The target is an AB hydrolase-1 domain-containing protein from Pseudonocardiaceae, possibly just one domain of it. Its site is an exposed strand flanked by largely hydrophobic helix surfaces.

Target sequence: MVEQWVRAGSVELWSEVLGEDGGAPVLLVMGANAPAHGWPDEFVALLVAGGCRVVRYDHRDTGRSTKTEAGDYGMGDLARDAVAVLDAHGVERAHVVGMFS

The starting 70-residue minibinder: PFYVVFLLDVDRKKGKKKPPKKSIKLVVKIIKKFFPNFRSEIFIFEDDSSFLFDSMSSYFNYLKKYFKKQ

Predicted structure:
């Protein structure tokens, strides 16, 4: 497991990568108000065991990431956050798996 | 919960690359194993754009529109 704090403009995002560097990249994107640890550890472990390199992160205002003023960002900011996380972990392409609540 | 599976093709070097079909099938199989009791929707966004930002923007805007229609 490799943990990394990622700067995305004015915020810092907590992230981690699990699995071997050569694994098929998967980005886990949690629902808007839940932290990355909402993904079950066994689910992540099966992805890794299956040969995936899994990246997950806490959205701004969640978990360990920077807390901002409510409504002070939009979908473009969330998209830039995701890109910053992938860039920090050297991931050029990924399967994105999201959860909605 | 909803599940979205899509491939982002970010080409930091010139060229087109396609995702391995086996890794997509593996991810879908594992999702179905862990979330069988909820209605799950798997959306595959295929995008040949070299801009990861455009693909992620489409994803987040789709979420916003979908929940607005609920």
């Amino acid at each position: 497991m490799v943990e990394q704090w990622v700067r995305a403009g004015s915020v810092e995002l907590w992230s981690e990568v699990l699995g071997e560097d050569g694994g098929a990249p998967v980005l886990l994107v949690m629902g808007a108000n839940a932290p990355a640890h909402g993904w079950p550890d066994e689910f992540v472990a099966l992805l890794v065991a299956g040969g995936c390199r899994v990246v997950r992160y806490d959205h701004r205002d969640t978990g360990r990431s920077t807390k901002t003023e409510a409504g002070d960002y939009g979908m473009g900011d969330l998209a830039r956050d995701a890109v910053a996380v992938l860039d920090a972990h050297g991931v050029e392409r990924a399967h994105v798996v999201g959860m909605f609540s | 919960p909803f599940y979205v599976v899509f491939l982002l093709d970010v080409d930091r070097k010139k060229g087109k690359k396609k995702p391995p079909k086996k890794s997509i099938k593996l991810v879908v199989k594992i999702i179905k194993k862990f979330f069988p009791n909820f209605r799950s929707e798997i959306f595959i966004f295929e995008d040949d754009s070299s801009f990861l930002f455009d693909s992620m923007s489409s994803y987040f805007n789709y979420l916003k529109k979908y929940f607005k229609k609920q």

The binder's strand pairs with the target's at Val96, Gly98 and Phe100. Its first helix lies against target Phe43 and Leu47, and its second against target Met75 and Ala79. All structures and binding effects here are computed, not measured in a laboratory.

## Step 1: F35I

F35I is predicted to weaken binding. Binder Phe35, just past the first helix, rests on target Pro40, Phe43 and Met99. Shorter, branched isoleucine may fit there less well than a flat ring, though the variant has no reliable pose to check.

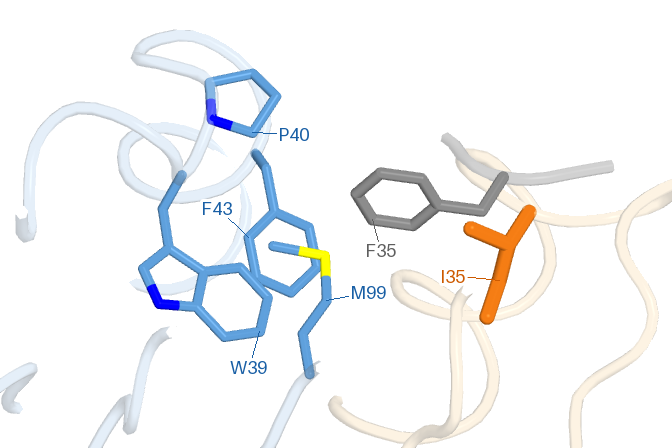
F35I beside target Trp39, Pro40, Phe43 and Met99, with the old side chain gray, the new one orange and target residues blue. Here and below, any dashes link polar atoms that lie close in one sampled model; the text counts only contacts that most of the models share.

## Step 2: L7I + D9G + K33R + L63M

Predicted binding is essentially unchanged, so these edits are left behind. Binder Gly9 gives up a salt bridge to target Arg93, while Ile7 settles against target His95 and Met63 keeps leucine's contact with target Phe100. Gains and losses may cancel.

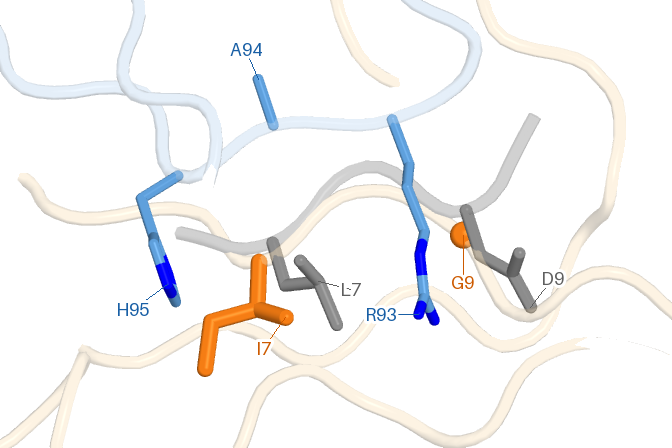
L7I and D9G near target Arg93, Ala94 and His95.

## Step 3: V4H + L8M + K17D + I30L

This set is computed to be neutral and is not kept. Binder position 4 shifts its backbone hydrogen bond from target Gly98 to Phe100. Binder Leu30 covers target Phe43, Leu46 and Leu47, as the similarly sized isoleucine does.

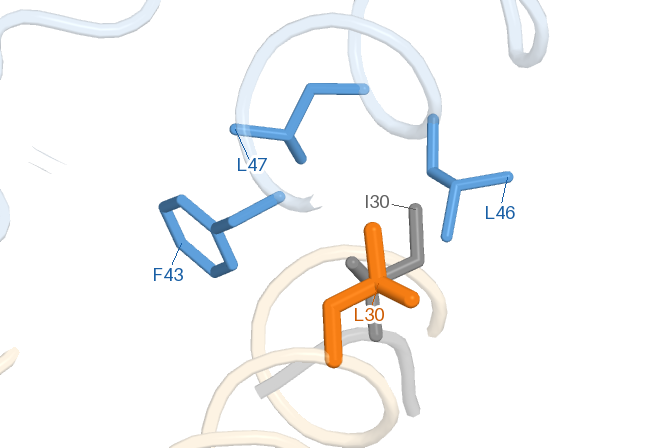
I30L against target Phe43, Leu46 and Leu47.

## Step 4: V5I + R12E + K33Y + F53Y

The combination is computed to be unfavorable, and no dependable pose emerges. One suspect is R12E, which puts a negative charge where the binder's arginine pairs with target Asp87, but the other edits could contribute.

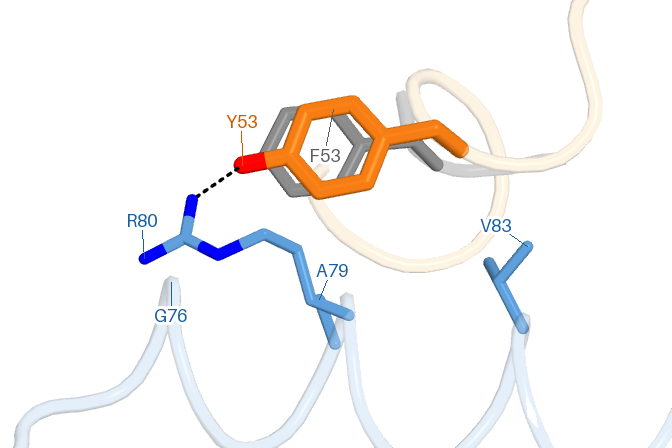
F53Y near target Gly76, Ala79, Arg80 and Val83.

## Step 5: R12Y

Alone, R12Y is predicted to weaken binding, again leaving the pose uncertain. Tyrosine cannot replace the salt bridge to target Asp87. With target Glu92 also close, this binder loop position probably needs a positive charge.

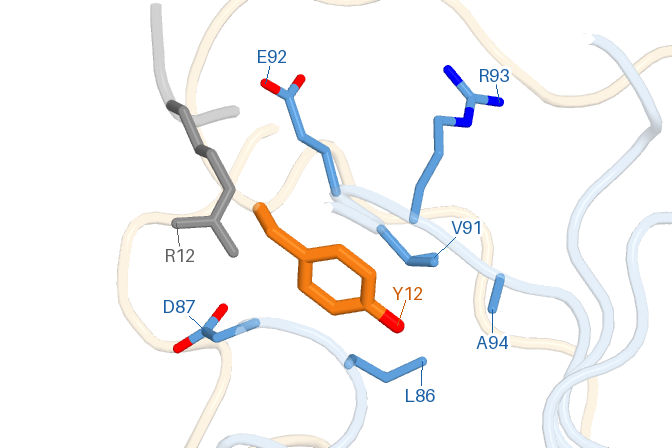
R12Y laid onto the earlier pose, near target Leu86, Asp87 and Glu92.

## Step 6: V4H + V5I + D11A + R12K

These edits are predicted to strengthen binding greatly, and they make the best design so far. Binder Lys12 forms salt bridges with both target Asp87 and Glu92, plus a backbone hydrogen bond with the latter. Along the binder strand, His4 hydrogen-bonds to the backbone of target Phe100 and Ile5 reaches target Met99. The strand seems better secured at both ends, though no single edit can take the credit.

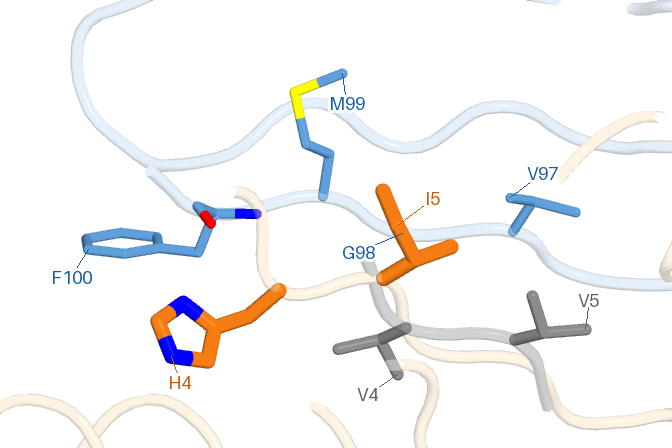
V4H and V5I along target Val97 to Phe100, with the old binder laid onto the new pose.

## Step 7: L8K + F60I

Predicted binding weakens sharply, with no trustworthy pose. Binder Leu8 lies on target Val96, while Phe60, in the second helix, nestles among target Val29, His59, Met75, Leu78 and Ala79. Isoleucine may underfill that pocket, but this pair cannot separate the two effects.

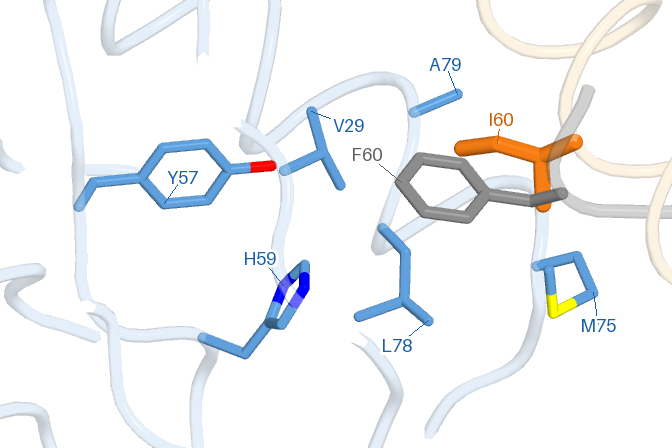
F60I among target Val29, Tyr57, His59, Met75, Leu78 and Ala79.

## Step 8: K18R + F35Y + F53N + N61D

The result is computed to be unfavorable. Binder Phe53 covers target Ala79, Arg80 and Val83, which small, polar asparagine only grazes, a plausible source of the loss. Binder Tyr35 keeps target Phe43 and Met99 but lets go of Trp39.

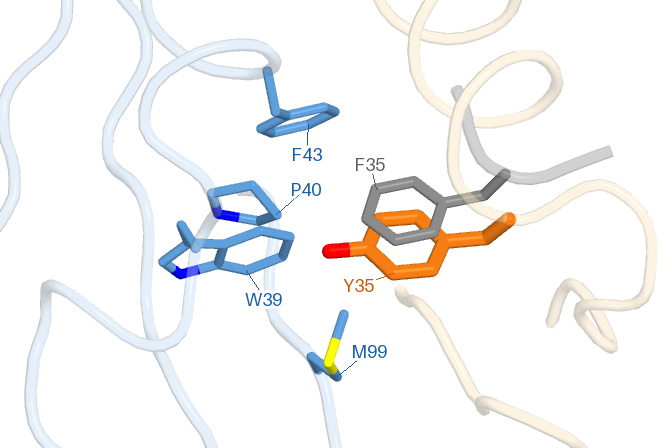
F35Y beside target Trp39, Pro40, Phe43 and Met99.

## Step 9: L7I + P20M

This pair is predicted to strengthen binding and joins the best design so far. Binder Pro20 only skims the target, whereas the longer, flexible methionine spreads over target Pro25, Arg93, Ala94 and His95. Binder Ile7 now leans on target Val97. Either addition to the packing could explain the gain.

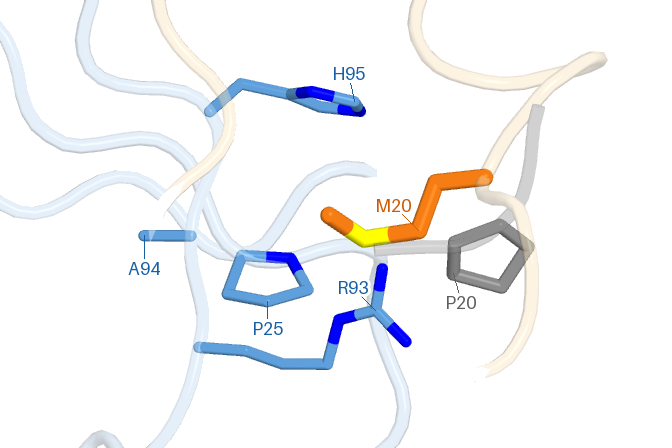
P20M near target Pro25, Arg93, Ala94 and His95.

## Step 10: V27I

V27I makes no appreciable difference to predicted binding and is set aside. The larger side chain in the binder's first helix adds target His95 and Val97 to its contact with Leu47, so more contact need not mean a better design.

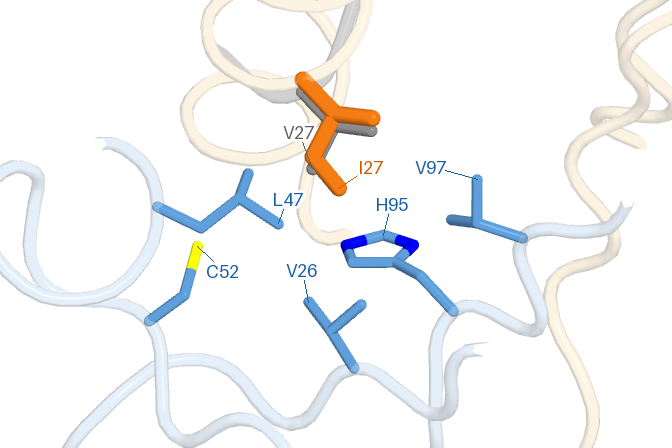
V27I among target Val26, Leu47, Cys52, His95 and Val97.

## Step 11: F34A + F35Y + K64Q + K68R

The computed effect is neutral, and the edits are dropped. Binder Ala34 loses most of the ring's contact with target Glu42, Phe43 and Leu46, and Tyr35 makes no lasting contact. Gains elsewhere, such as binder Ile5 on target Met99, may compensate.

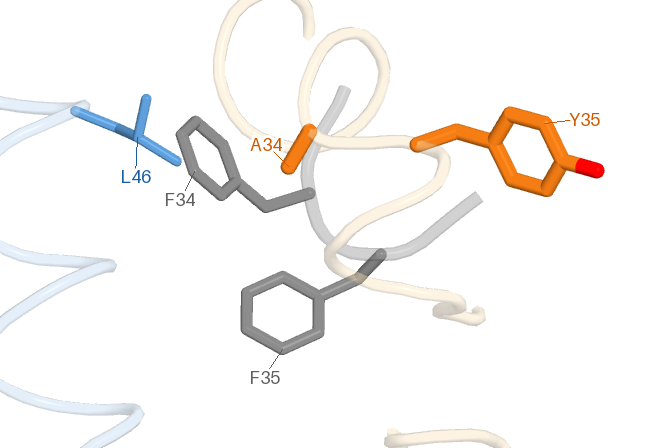
F34A and F35Y with target Leu46, the old binder laid onto the new pose.

## Step 12: L8K

By itself, L8K is computed to be favorable, and it is carried forward. Binder position 8 keeps its backbone hydrogen bond with target Val96, so the local contacts do not explain the gain. Elsewhere, binder Ser23 and Val27 settle onto target His95. The result points to F60I as the likely problem in step 7, although the surrounding design has since changed.

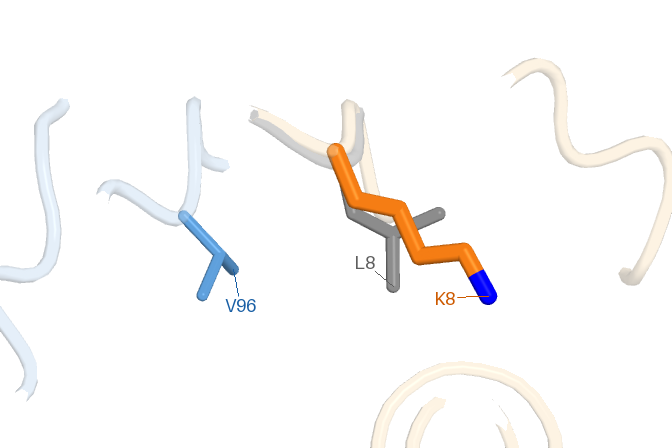
L8K beside target Val96.

## Step 13: Y3F + L26R + F35L + Y59F

Together these are predicted to weaken binding substantially. Binder Phe59 lacks the hydroxyl with which tyrosine bonds to the backbone of target Gly98, and Leu35 slips away from target Phe43 and Met99. Binder Arg26 trades packing on target Gly50 for a hydrogen bond. Any of these could contribute.

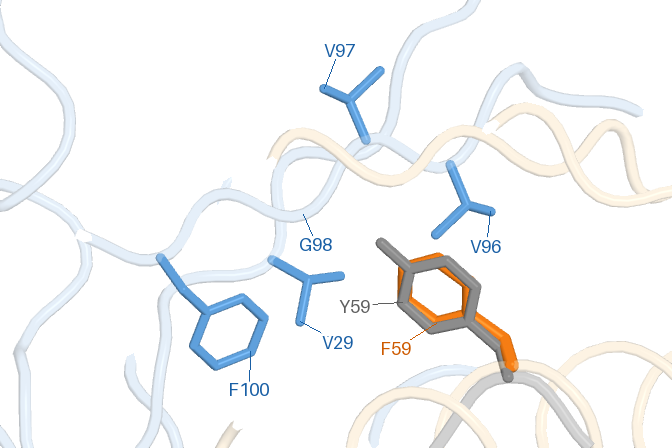
Y59F near target Val29, Val96, Val97, Gly98 and Phe100.

## Step 14: Y3R + F6L + L26I + F60R

This group is computed to be strongly unfavorable. Binder Arg60 retains only target Met75 from the pocket that phenylalanine fills, and a charge is probably ill suited to such greasy surroundings. Binder Arg3 also gives up packing on target Met99 and Ser101, so the blame may be shared.

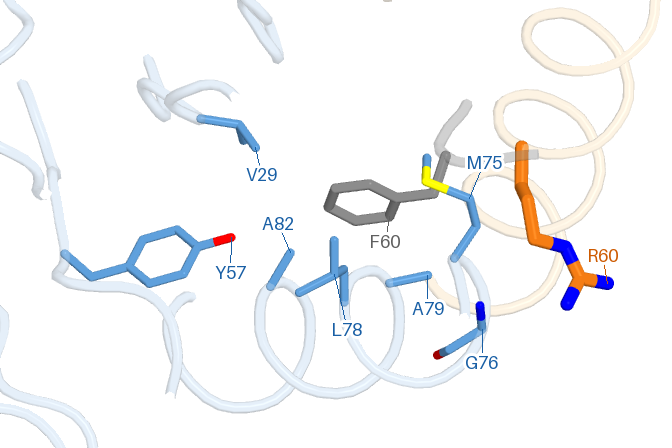
F60R near target Val29, Met75, Leu78, Ala79 and Ala82.

## Step 15: Y66V

Predicted binding weakens with Y66V. Binder Val66 still touches target Phe100, but the backbone hydrogen bond to target Ala32 disappears, and neighboring binder Phe67 loses target Val29, Met75 and Leu78. Valine is a poor helix former and may unsettle the end of the second helix.

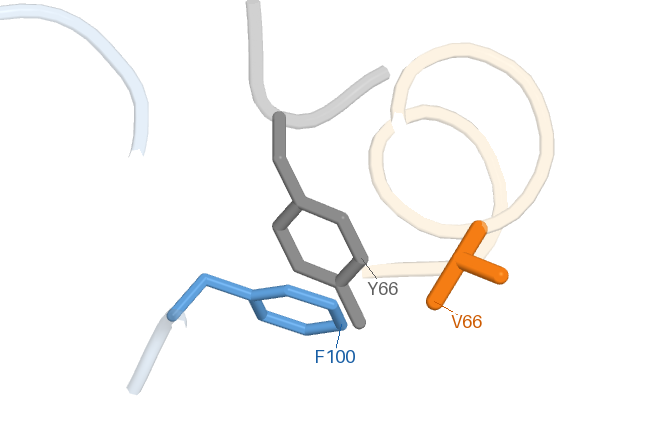
Y66V beside target Phe100, with the old binder laid onto the new pose.

## Step 16: V27I + D54S

The pair is predicted to weaken binding markedly. Binder Ile27 adds target Val26 and Leu47, while position 54 has no stable target contact before or after. Some packing is lost elsewhere, but the contacts do not account for so large a drop. V27I was neutral in an earlier design, which casts suspicion on D54S without isolating it.

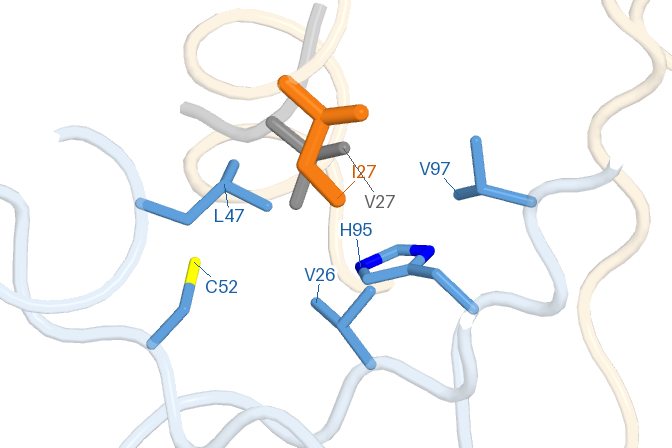
V27I among target Val26, Leu47, Cys52, His95 and Val97.

## Step 17: I7H + V27F + F34Y + F35V

These edits are computed to be highly unfavorable, and the pose becomes unreliable. Binder His7 brings polarity to a contact with target Val97, Phe27 adds bulk by target His95, and Val35 removes a ring from target Phe43 and Met99. Their separate effects are unknown.

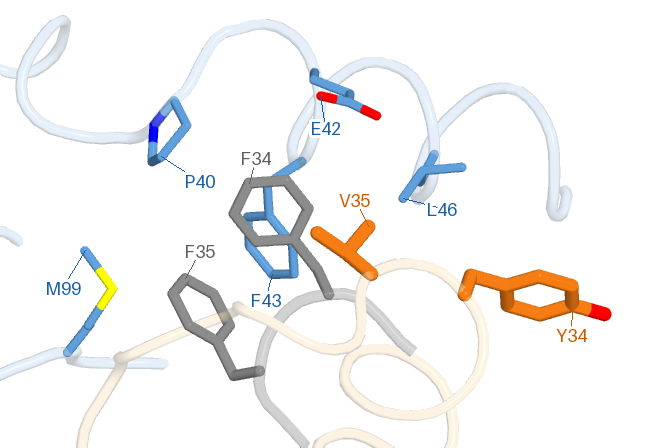
F34Y and F35V laid onto the earlier pose, near target Pro40, Glu42, Phe43, Leu46 and Met99.

## What this target wants

The best design overall comes from step 12 and carries V4H + V5I + L7I + L8K + D11A + R12K + P20M. It is predicted to bind far more strongly than the start, with a confidently modelled interface.

Final sequence: PFYHIFIKDVAKKKGKKKPMKKSIKLVVKIIKKFFPNFRSEIFIFEDDSSFLFDSMSSYFNYLKKYFKKQ

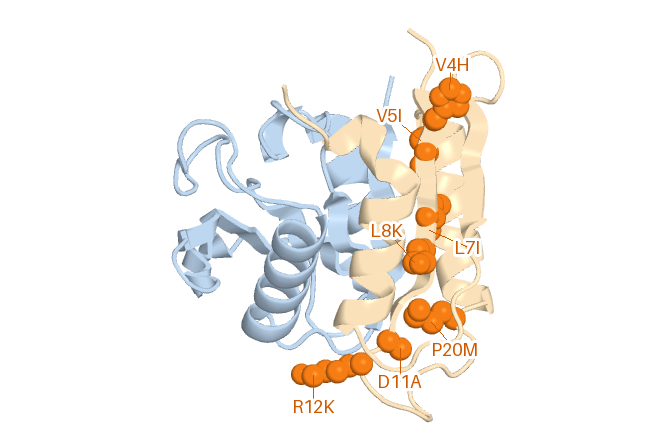
The final complex, with the target pale blue, the binder pale orange and side chains changed from the start as orange spheres.

The predictions favor a binder strand that pairs with the target's backbone from Glu92 to Phe100, with a positive residue at binder position 12 facing target Asp87 and Glu92. The preferred design has histidine at 4, isoleucines at 5 and 7 against target Met99 and Val97, and methionine at 20 over target His95, though these arrived in groups. Lysine is favored over leucine at 8.

In the binder's second helix, the predictions favor aromatic side chains: Phe60 in the pocket around target Val29 and Leu78, Tyr66 beside target Phe100 and, less certainly, Phe53 on target Ala79 and Tyr59 bonded to target Gly98. They argue against losing the positive charge at binder position 12, putting an aliphatic residue at 35, and placing a smaller or charged side chain at 60.